Scientist: A tryptophan sits in a loop at this site on our target, a response regulator from Ferrovibrio. The target sequence is: MARILVIDDNPEFREILRAHLEATGHHTVLASNGEEGLAALERGDLDMVLTDILMPRRDGVEVLRETKRRWPGLPVIAISGGGWIKATELLGMAERLGADQVLQKPVRRDALIKAVDEALQANLKKQA

The starting antibody Fv, numbered sequentially along each chain, is: VH: QVQLVQSGAEVKKPGASVKVSCKASGYIGLFANIHWVRQAPGQGLEWMGRIQFPLGVTKYAPRLQDRVTMTRDTSTSTVYMELSSLRSEDTAVYYCARSWYYGQGMKHWGQGTTVTVSS VL: DVVMTQSPLSLPVTLGQPASISCKSSQSLLDDYGRTLLNWFQQRPGQSPRRLIYEASNRSSGVPDRFSGSGSGTDFTLKISRVEAEDVGVYYCMQNLQSPYTFGQGTRLEIK

Backbone model:
């Protein structure tokens, strides 16, 4: 299973994500802000980053950009805020951010696991 | 942290083959590459090739590609390097080393395996 | 193949003094993502290589801050600000931009 960095400044959402991911056999590393997230990336041994892009001061967008610059083959899933965002707009957001997938809050377990599996498989083939 | 433990020293005659194993302990990673690097006595380092651990995709140094084969066993977290048609100049310490993913260099190194080719 | 050329090949240094090792590549080591794919390794007597620096200037975790890397394009430098007895060994630069990956010849650092 994968080792996934989860970056979210809301402790309740962070725990929900952890619980969903670990229930399917993934291992999680938790961070509450961009600085902690980048420190965890520096330590290595991560297969994926899951980051909230709505954190203050664009912390999530900065982590996404820095991750793609330094670790271009490392999958990144962005989590965007709630509201009425069409699927085509989510895909456009992923492209503009350079994310492998974008999920909209509230994050359903089945949608999270599907996005994780798809991002891992696609990036594994690209790196081969 | 991952640790790499290699098989023991080998003594071979010219024309034989040698197969060195490299077993990973700890989390090897879904995007891990295992590299092989050798060092002849008193000489520098020579990259031999790498294997992408999950898919088994290989890339070999052109100078060695006709004689080297790298394989892996995902169930035991073990990588193998086999060098055929041995010559005296193949006498070296053979290292395995892990890189996390494309472009990050070799962070974790095995202890080395001495292979001696003598007539 | 990318040729990596180190100088000096032998570097005697007095304890506590600085040391500097040069590495030149036959072509730019800059990749499409803006990374410079140059690494420095230390090999102490009888030991496996240890990564000191990756991407020209990033220290690996656990490497003392007296080690620093700099340079861009084709010219790179490893510096040790104050040499200690434990720094004795051979230092290698390596490029990982293109297969086959290639090392410099090595620089032997010794205490006078």
């Amino acid at each position: 299973m994968a080792r996934i960095l989860v970056i979210d400044d809301n402790p309740e959402f962070r725990e929900i994500l952890r619980a969903h991911l670990e229930a399917t056999g993934h291992h999680t590393v938790l961070a509450s802000n961009g600085e902690e997230g980048l420190a965890a990336l520096e330590r290595g041994d991560l297969d994926m980053v899951l980051t909230d892009i709505l954190m203050p001061r664009r912390d999530g967008v900065e982590v996404l950009r820095e991750t793609k610059r330094r670790w271009p083959g490392l999958p990144v899933i962005a989590i965007s805020g709630g509201g009425w965002i069409k699927a085509t707009e989510l895909l456009g957001m992923a492209e503009r951010l350079g994310a492998d997938q974008v999920l909209q809050k509230p994050v359903r377990r089945d949608a999270l696991i599907k996005a994780v599996d798809e991002a891992l498989q696609a990036n594994l083939k690209k790196q081969a | 942290q991952v640790q790499l433990v290699q098989s023991g020293a080998e003594v071979k005659k010219p024309g034989a083959s040698v197969k060195v194993s490299c077993k990973a302990s700890g989390y090897i990673g879904l995007f891990a590459n295992i590299h092989w690097v050798r060092q002849a006595p008193g000489q520098g380092l020579e990259w031999m090739g790498r294997i992408q651990f999950p898919l088994g995709v290989t890339k070999y140094a052109p100078r060695l590609q006709d004689r080297v084969t790298m394989t892996r066993d995902t169930s035991t977290s073990t990588v193998y390097m086999e060098l055929s048609s041995l010559r005296s100049e193949d006498t070296a310490v053979y290292y395995c080393a892990r890189s996390w993913y494309y472009g990050q260099g070799m962070k974790h190194w095995g202890q080395g395996t001495t292979v001696t080719v003598s007539s | 193949d990318v040729v990596m050329t180190q100088s000096p090949l032998s570097l005697p240094v007095t304890l506590g003094q600085p040391a500097s090792i040069s590495c030149k590549s036959s072509q730019s080591l800059l990749d499409d993502y803006g990374r410079t794919l140059l690494n420095w390794f230390q090999q102490r007597p009888g030991q496996s290589p240890r990564r000191l620096i990756y991407e020209a200037s990033n220290r690996s975790s656990g490497v003392p801050d007296r080690f620093s890397g700099s340079g861009s394009g084709t010219d790179f430098t490893l510096k040790i600000s104050r040499v200690e007895a434990e720094d004795v060994g051979v230092y290698y630069c390596m490029q990982n931009l293109q297969s086959p990956y290639t090392f410099g010849q090595g620089t032997r650092l010794e205490i006078k």

Colleague: That is target Trp71, which meets CDR-H3. Nothing here is measured in a lab: the structures are predicted, and each effect is judged from the computed interface. I label antibody residues VH or VL; all others are the target's.

Scientist: What happens with VH Q52V, V57W and Y101S together?

Colleague: VH Gln52 and Val57 rest against Ala128, while VH Tyr101 packs and hydrogen-bonds with Trp71. The mutant ranks far worse, with no reliable pose. Losing the tyrosine ring may be responsible, but the three effects can't be separated.

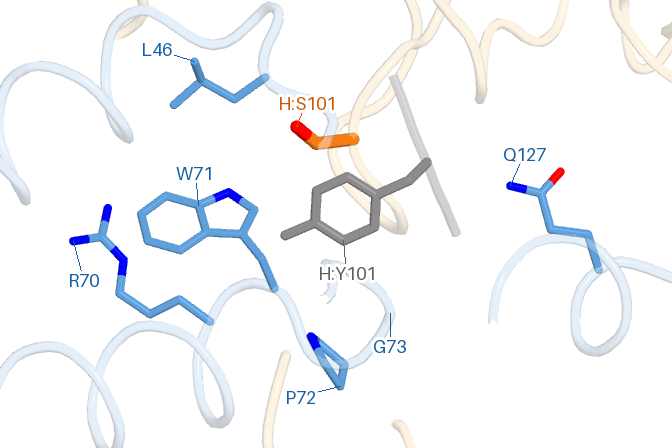
VH Y101S, with the old side chain gray, the new one orange, and target residues including Trp71 and Pro72 blue. Throughout, dashed lines are the polar contacts of just the one model drawn; only those that persist from model to model count as bonds in the text.

Scientist: And VH L30D and Y101R with VL N58D?

Colleague: VH Leu30 touches Ala2, Asp47 and Leu120, its backbone hydrogen-bonding to Asp47. VH Tyr101 holds Trp71, and VL Asn58 grazes Arg70. These substitutions are predicted to weaken binding greatly, leaving the placement uncertain. One possible cause is repulsion between the new VH aspartate and Asp47.

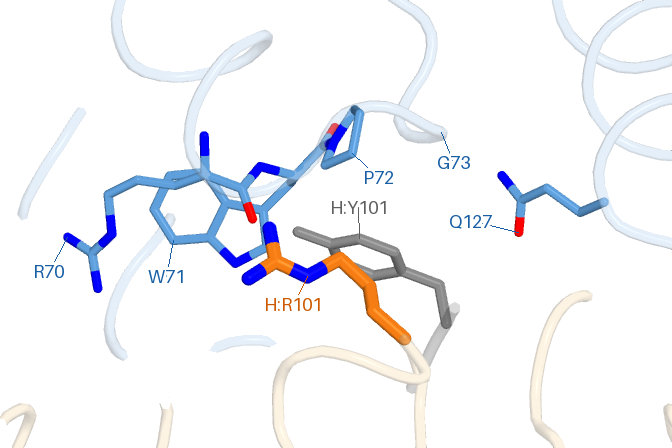
VH Y101R overlaid on the parent pose, near target Arg70, Trp71 and Pro72.

Scientist: What about VH P54V with Y102L?

Colleague: VH Pro54, in CDR-H2, lies against Leu124, and VH Tyr102 only brushes Gln127. The predicted effect is positive, so this becomes the parent sequence. Both replacements keep those contacts, while VH Tyr101 gains Gln127 and VH Gln52 leaves Ala128. Valine may fit the nonpolar Leu124 better, though either substitution could account for the gain.

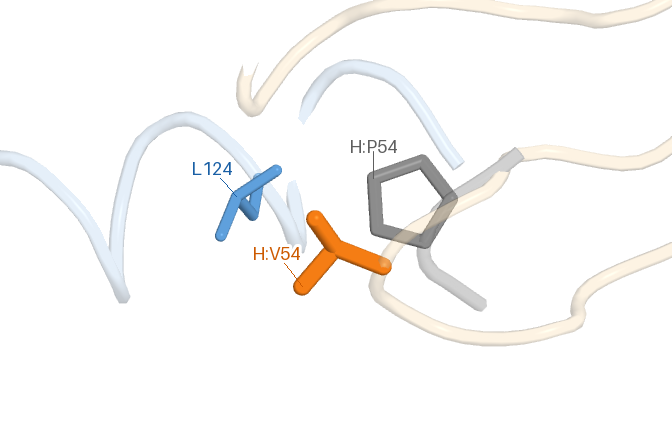
VH P54V beside target Leu124.

Scientist: How does VL Y33L fare alone?

Colleague: VL Tyr33, in CDR-L1, leans on Pro72. The mutant is predicted to bind much more weakly, and the model can't place it confidently. Aromatic rings often stack well on proline, and branched leucine may fit awkwardly, but that doesn't establish that a ring is required.

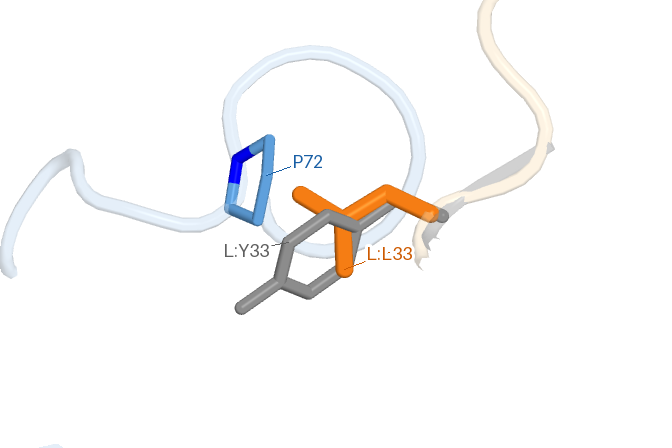
VL Y33L overlaid on the parent pose, beside target Pro72.

Scientist: Suppose we combine VH Y27F and L30D?

Colleague: In CDR-H1, VH Tyr27 hydrogen-bonds to Asp47 and the Met1 backbone and lies against Arg3. VH Leu30 sits among Ala2, Asp47 and Leu120. The predicted effect is strongly negative, and no dependable pose emerges. Phenylalanine lacks the hydrogen-bonding hydroxyl, and aspartate again brings like charges together; either could matter.

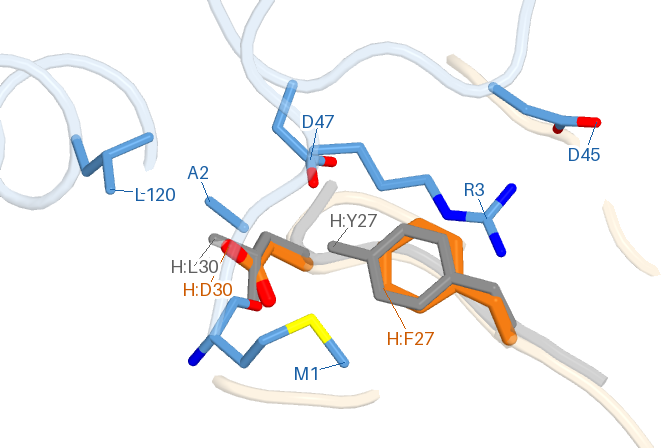
VH L30D and Y27F overlaid on the parent pose, with target Met1, Arg3, Asp47 and Leu120.

Scientist: What do VH F31R, V54K and W100N do?

Colleague: VH Phe31 nestles among Asp47, Pro75 and the helix residues Leu120, Asn123, Leu124 and Gln127. VH Val54 meets Leu124. VH Trp100 covers Gly44 through Leu46 plus Trp71, hydrogen-bonding to the Leu46 backbone. This mutant ranks worse.

VH Arg31 keeps Asp47 and Gln127, touches Leu74 and bonds to the Gly73 backbone, but loses most of the helix. VH Lys54 still reaches Leu124, and VH Asn100 touches only Asp45. VH Tyr101 trades Pro72 and Gly73 for a bond to the Leu46 backbone. The new polar contacts probably don't repay the lost aromatic packing.

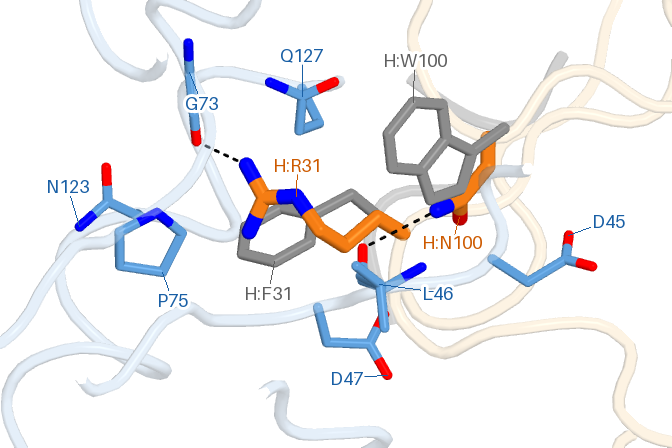
VH F31R and W100N, with target Asp45, Asp47, Gly73 and Gln127.

Scientist: How about VH Y27W, L30Y and F31L?

Colleague: The original residues all touch Asp47, and together stretch from Met1 to the Leu124 helix. By the model, this mutant is far less likely to bind, and its contacts are unresolved. The loop stays hydrophobic, so I suspect shape matters as well.

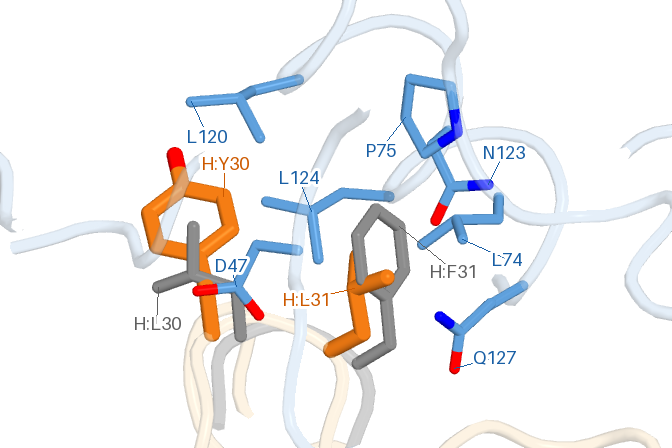
VH F31L and L30Y, with target Asp47, Pro75, Leu120 and Leu124.

Scientist: And VH V54D by itself?

Colleague: VH Val54 sits against Leu124. Aspartate is predicted to weaken binding sharply, with no trustworthy pose. A carboxylate there would probably shed water without finding a polar partner.

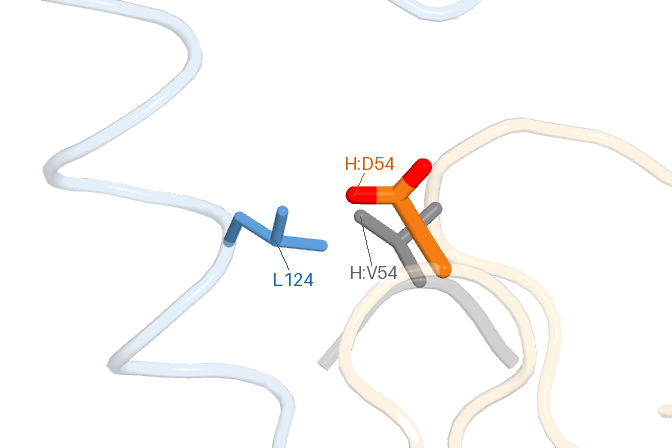
VH V54D next to target Leu124.

Scientist: What comes of VH W100N and Q104W with VL Y33F?

Colleague: VH Trp100 spans the Gly44 to Leu46 loop and Trp71, VH Gln104 skims Trp71, and VL Tyr33 meets Pro72. Predicted binding is about unchanged, so the parent sequence stays.

VH Asn100 bonds to the Gly44 backbone, VH Trp104 covers Gly44 and Trp71, and VL Phe33 keeps Pro72. VH Tyr101 shifts from Pro72 and Gly73 to Leu46 and Leu74. The new tryptophan may compensate for the one removed.

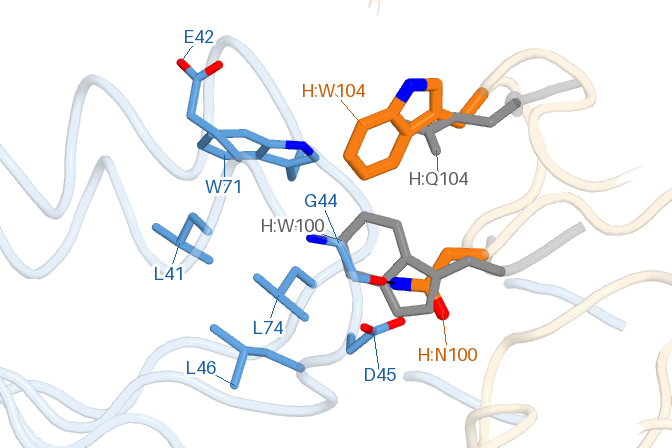
VH W100N and Q104W, with target Gly44, Leu46 and Trp71.

Scientist: What about VH G29M and R98I with VL R35H?

Colleague: VH Gly29 hardly reaches Asp47, VH Arg98 forms a salt bridge with Asp45, and VL Arg35 contacts Pro72. The combination ranks far worse, its pose too uncertain to read. Removing positive charge near the acidic loop could contribute, as could restricting a flexible glycine position.

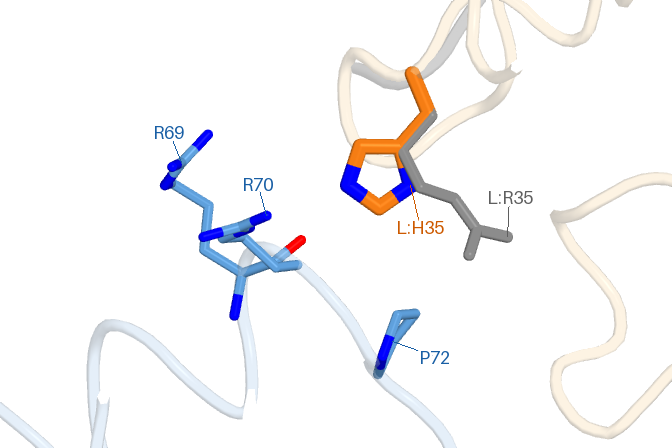
VL R35H overlaid on the parent pose, near target Arg69, Arg70 and Pro72.

Scientist: And VH Y27D, F31L and W100N?

Colleague: VH Tyr27 bonds to Met1 and Asp47, VH Phe31 reaches the helix, and VH Trp100 grips the Leu46 loop. The mutant is predicted to bind far more weakly and finds no convincing placement. Removing three aromatic side chains while adding an acid near Asp47 probably costs too much.

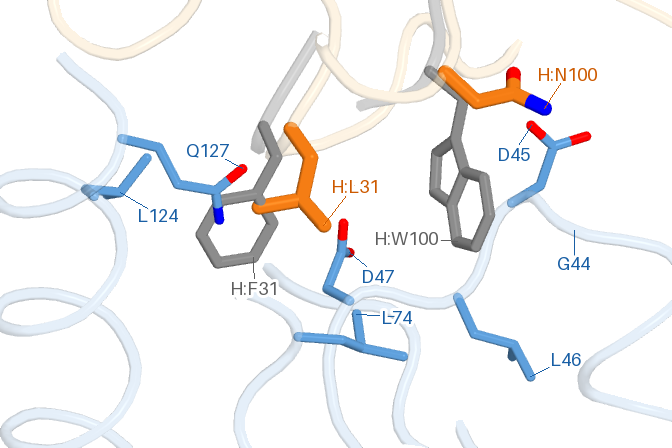
VH F31L and W100N overlaid on the parent pose, with target Leu46, Asp47 and Leu124.

Scientist: How does VH F31N do with VL Y33L?

Colleague: VH Phe31 bridges Pro75 and the helix, while VL Tyr33 rests on Pro72. The predicted effect is large and negative, without a reliable structure. VL Y33L already does that alone, so this says little about the asparagine.

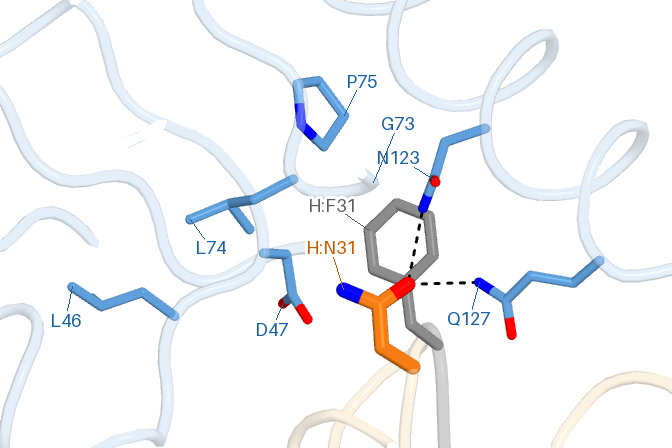
VH F31N among target Asp47, Pro75, Asn123 and Gln127.

Scientist: What happens with VH L30I and Q104S plus VL Y33N?

Colleague: VH Leu30 contacts Ala2, Asp47 and Leu120, VH Gln104 grazes Trp71, and VL Tyr33 touches Pro72. This mutant is predicted to bind more tightly and becomes the parent sequence.

VH Ile30 keeps Ala2 and Asp47, including the backbone bond, but loses Leu120. Neither VH Ser104 nor VL Asn33 makes a lasting contact. VH Arg98 swaps its salt bridge for a bond to the Gly44 backbone. VH Tyr27 gains Asp45 and VH Gln52 gains Gln127, while VH Trp100 leaves Asp45 and VH Tyr101 leaves Pro72. These shifts don't clearly explain the gain, or why VL position 33 accepts asparagine here but not leucine earlier.

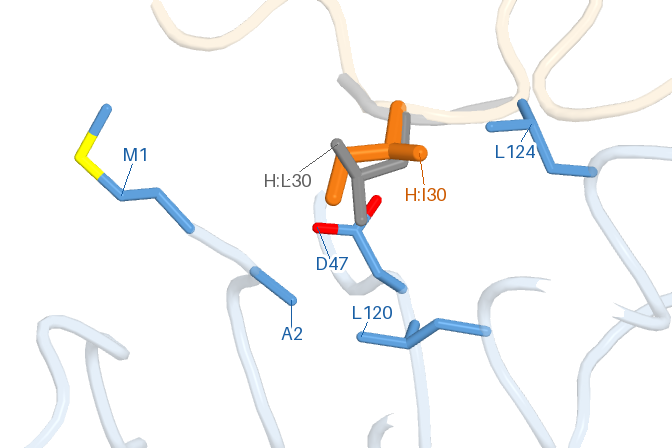
VH L30I, with target Ala2, Asp47 and Leu120.

Scientist: And VH G29R with VL N58Q?

Colleague: Both originals make only glancing contact, VH Gly29 with Asp47 and VL Asn58 with Arg69 and Arg70. The model makes this mutant much less likely to bind and gives no firm pose. Arginine might seem suited to Asp47, but CDR-H1 may need glycine's small size or flexibility. Neither substitution is isolated, though.

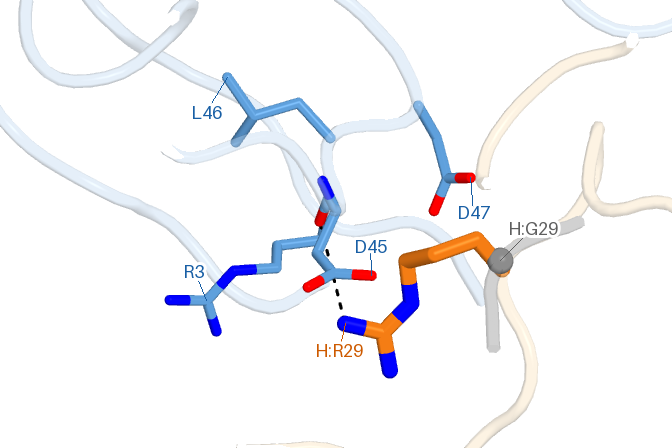
VH G29R near target Arg3, Asp45 and Asp47.

Scientist: What does VH I30W do alone?

Colleague: VH Ile30 lies against Ala2 and Asp47. Tryptophan is predicted to weaken binding. It keeps those contacts and the backbone bond and adds Met1, Leu120 and Leu124, while VH Tyr101 gains Leu74. The contacts don't explain the drop; perhaps the bulky ring strains the fit.

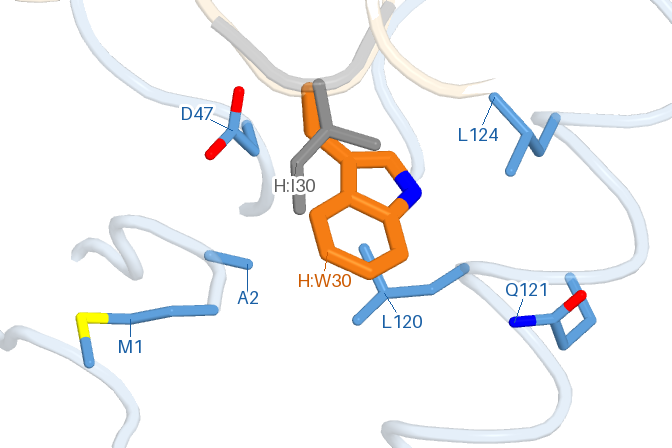
VH I30W, with target Met1, Asp47, Leu120 and Leu124.

Scientist: How about VH N33H?

Colleague: VH Asn33, in CDR-H1, just brushes Gln127. The substitution is predicted to strengthen binding and is carried forward. Histidine now packs against Gln127, probably because its ring reaches farther and offers a flat, polar surface to the glutamine.

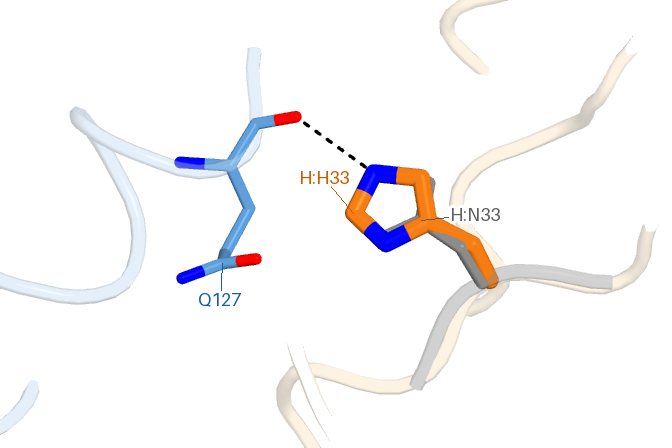
VH N33H beside target Gln127.

Scientist: Which design ranks best overall?

Colleague: That one, which ranks far better than the start and has a confidently predicted interface. It carries VH L30I, N33H, P54V, Y102L and Q104S, plus VL Y33N: VH: QVQLVQSGAEVKKPGASVKVSCKASGYIGIFAHIHWVRQAPGQGLEWMGRIQFVLGVTKYAPRLQDRVTMTRDTSTSTVYMELSSLRSEDTAVYYCARSWYLGSGMKHWGQGTTVTVSS VL: DVVMTQSPLSLPVTLGQPASISCKSSQSLLDDNGRTLLNWFQQRPGQSPRRLIYEASNRSSGVPDRFSGSGSGTDFTLKISRVEAEDVGVYYCMQNLQSPYTFGQGTRLEIK

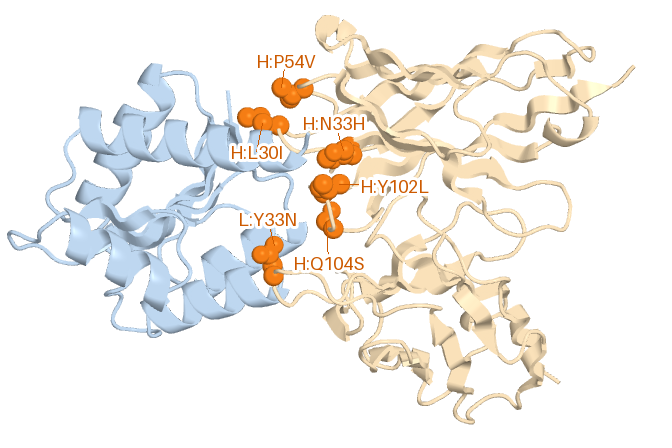
The final complex, with the target pale blue, the binder pale orange and side chains that differ from the start as orange spheres.

Scientist: So what does this target want from a binder?

Colleague: The predictions favor an interface carried by VH aromatics. VH Tyr27 hydrogen-bonds to Met1 and Asp47, VH Phe31 lies between Pro75 and the Leu124 helix, and VH Trp100 and Tyr101 pack against Trp71 and Leu74. Their importance is inferred from contacts and combined substitutions, and a tryptophan at VH 104 may stand in for VH Trp100.

Around them, the model prefers a medium aliphatic side chain at VH 30, a small nonpolar one at VH 54 facing Leu124, and histidine at VH 33 facing Gln127. VH 104 and VL 33 can be small and polar, at least alongside VH Ile30.

The clearest things to avoid are aspartate at VH 54, leucine at VL 33 and, less severely, tryptophan at VH 30. With less certainty, the predictions also disfavor acids near Asp47, replacing VH Gly29, and removing the rings at VH 31 or VH 101.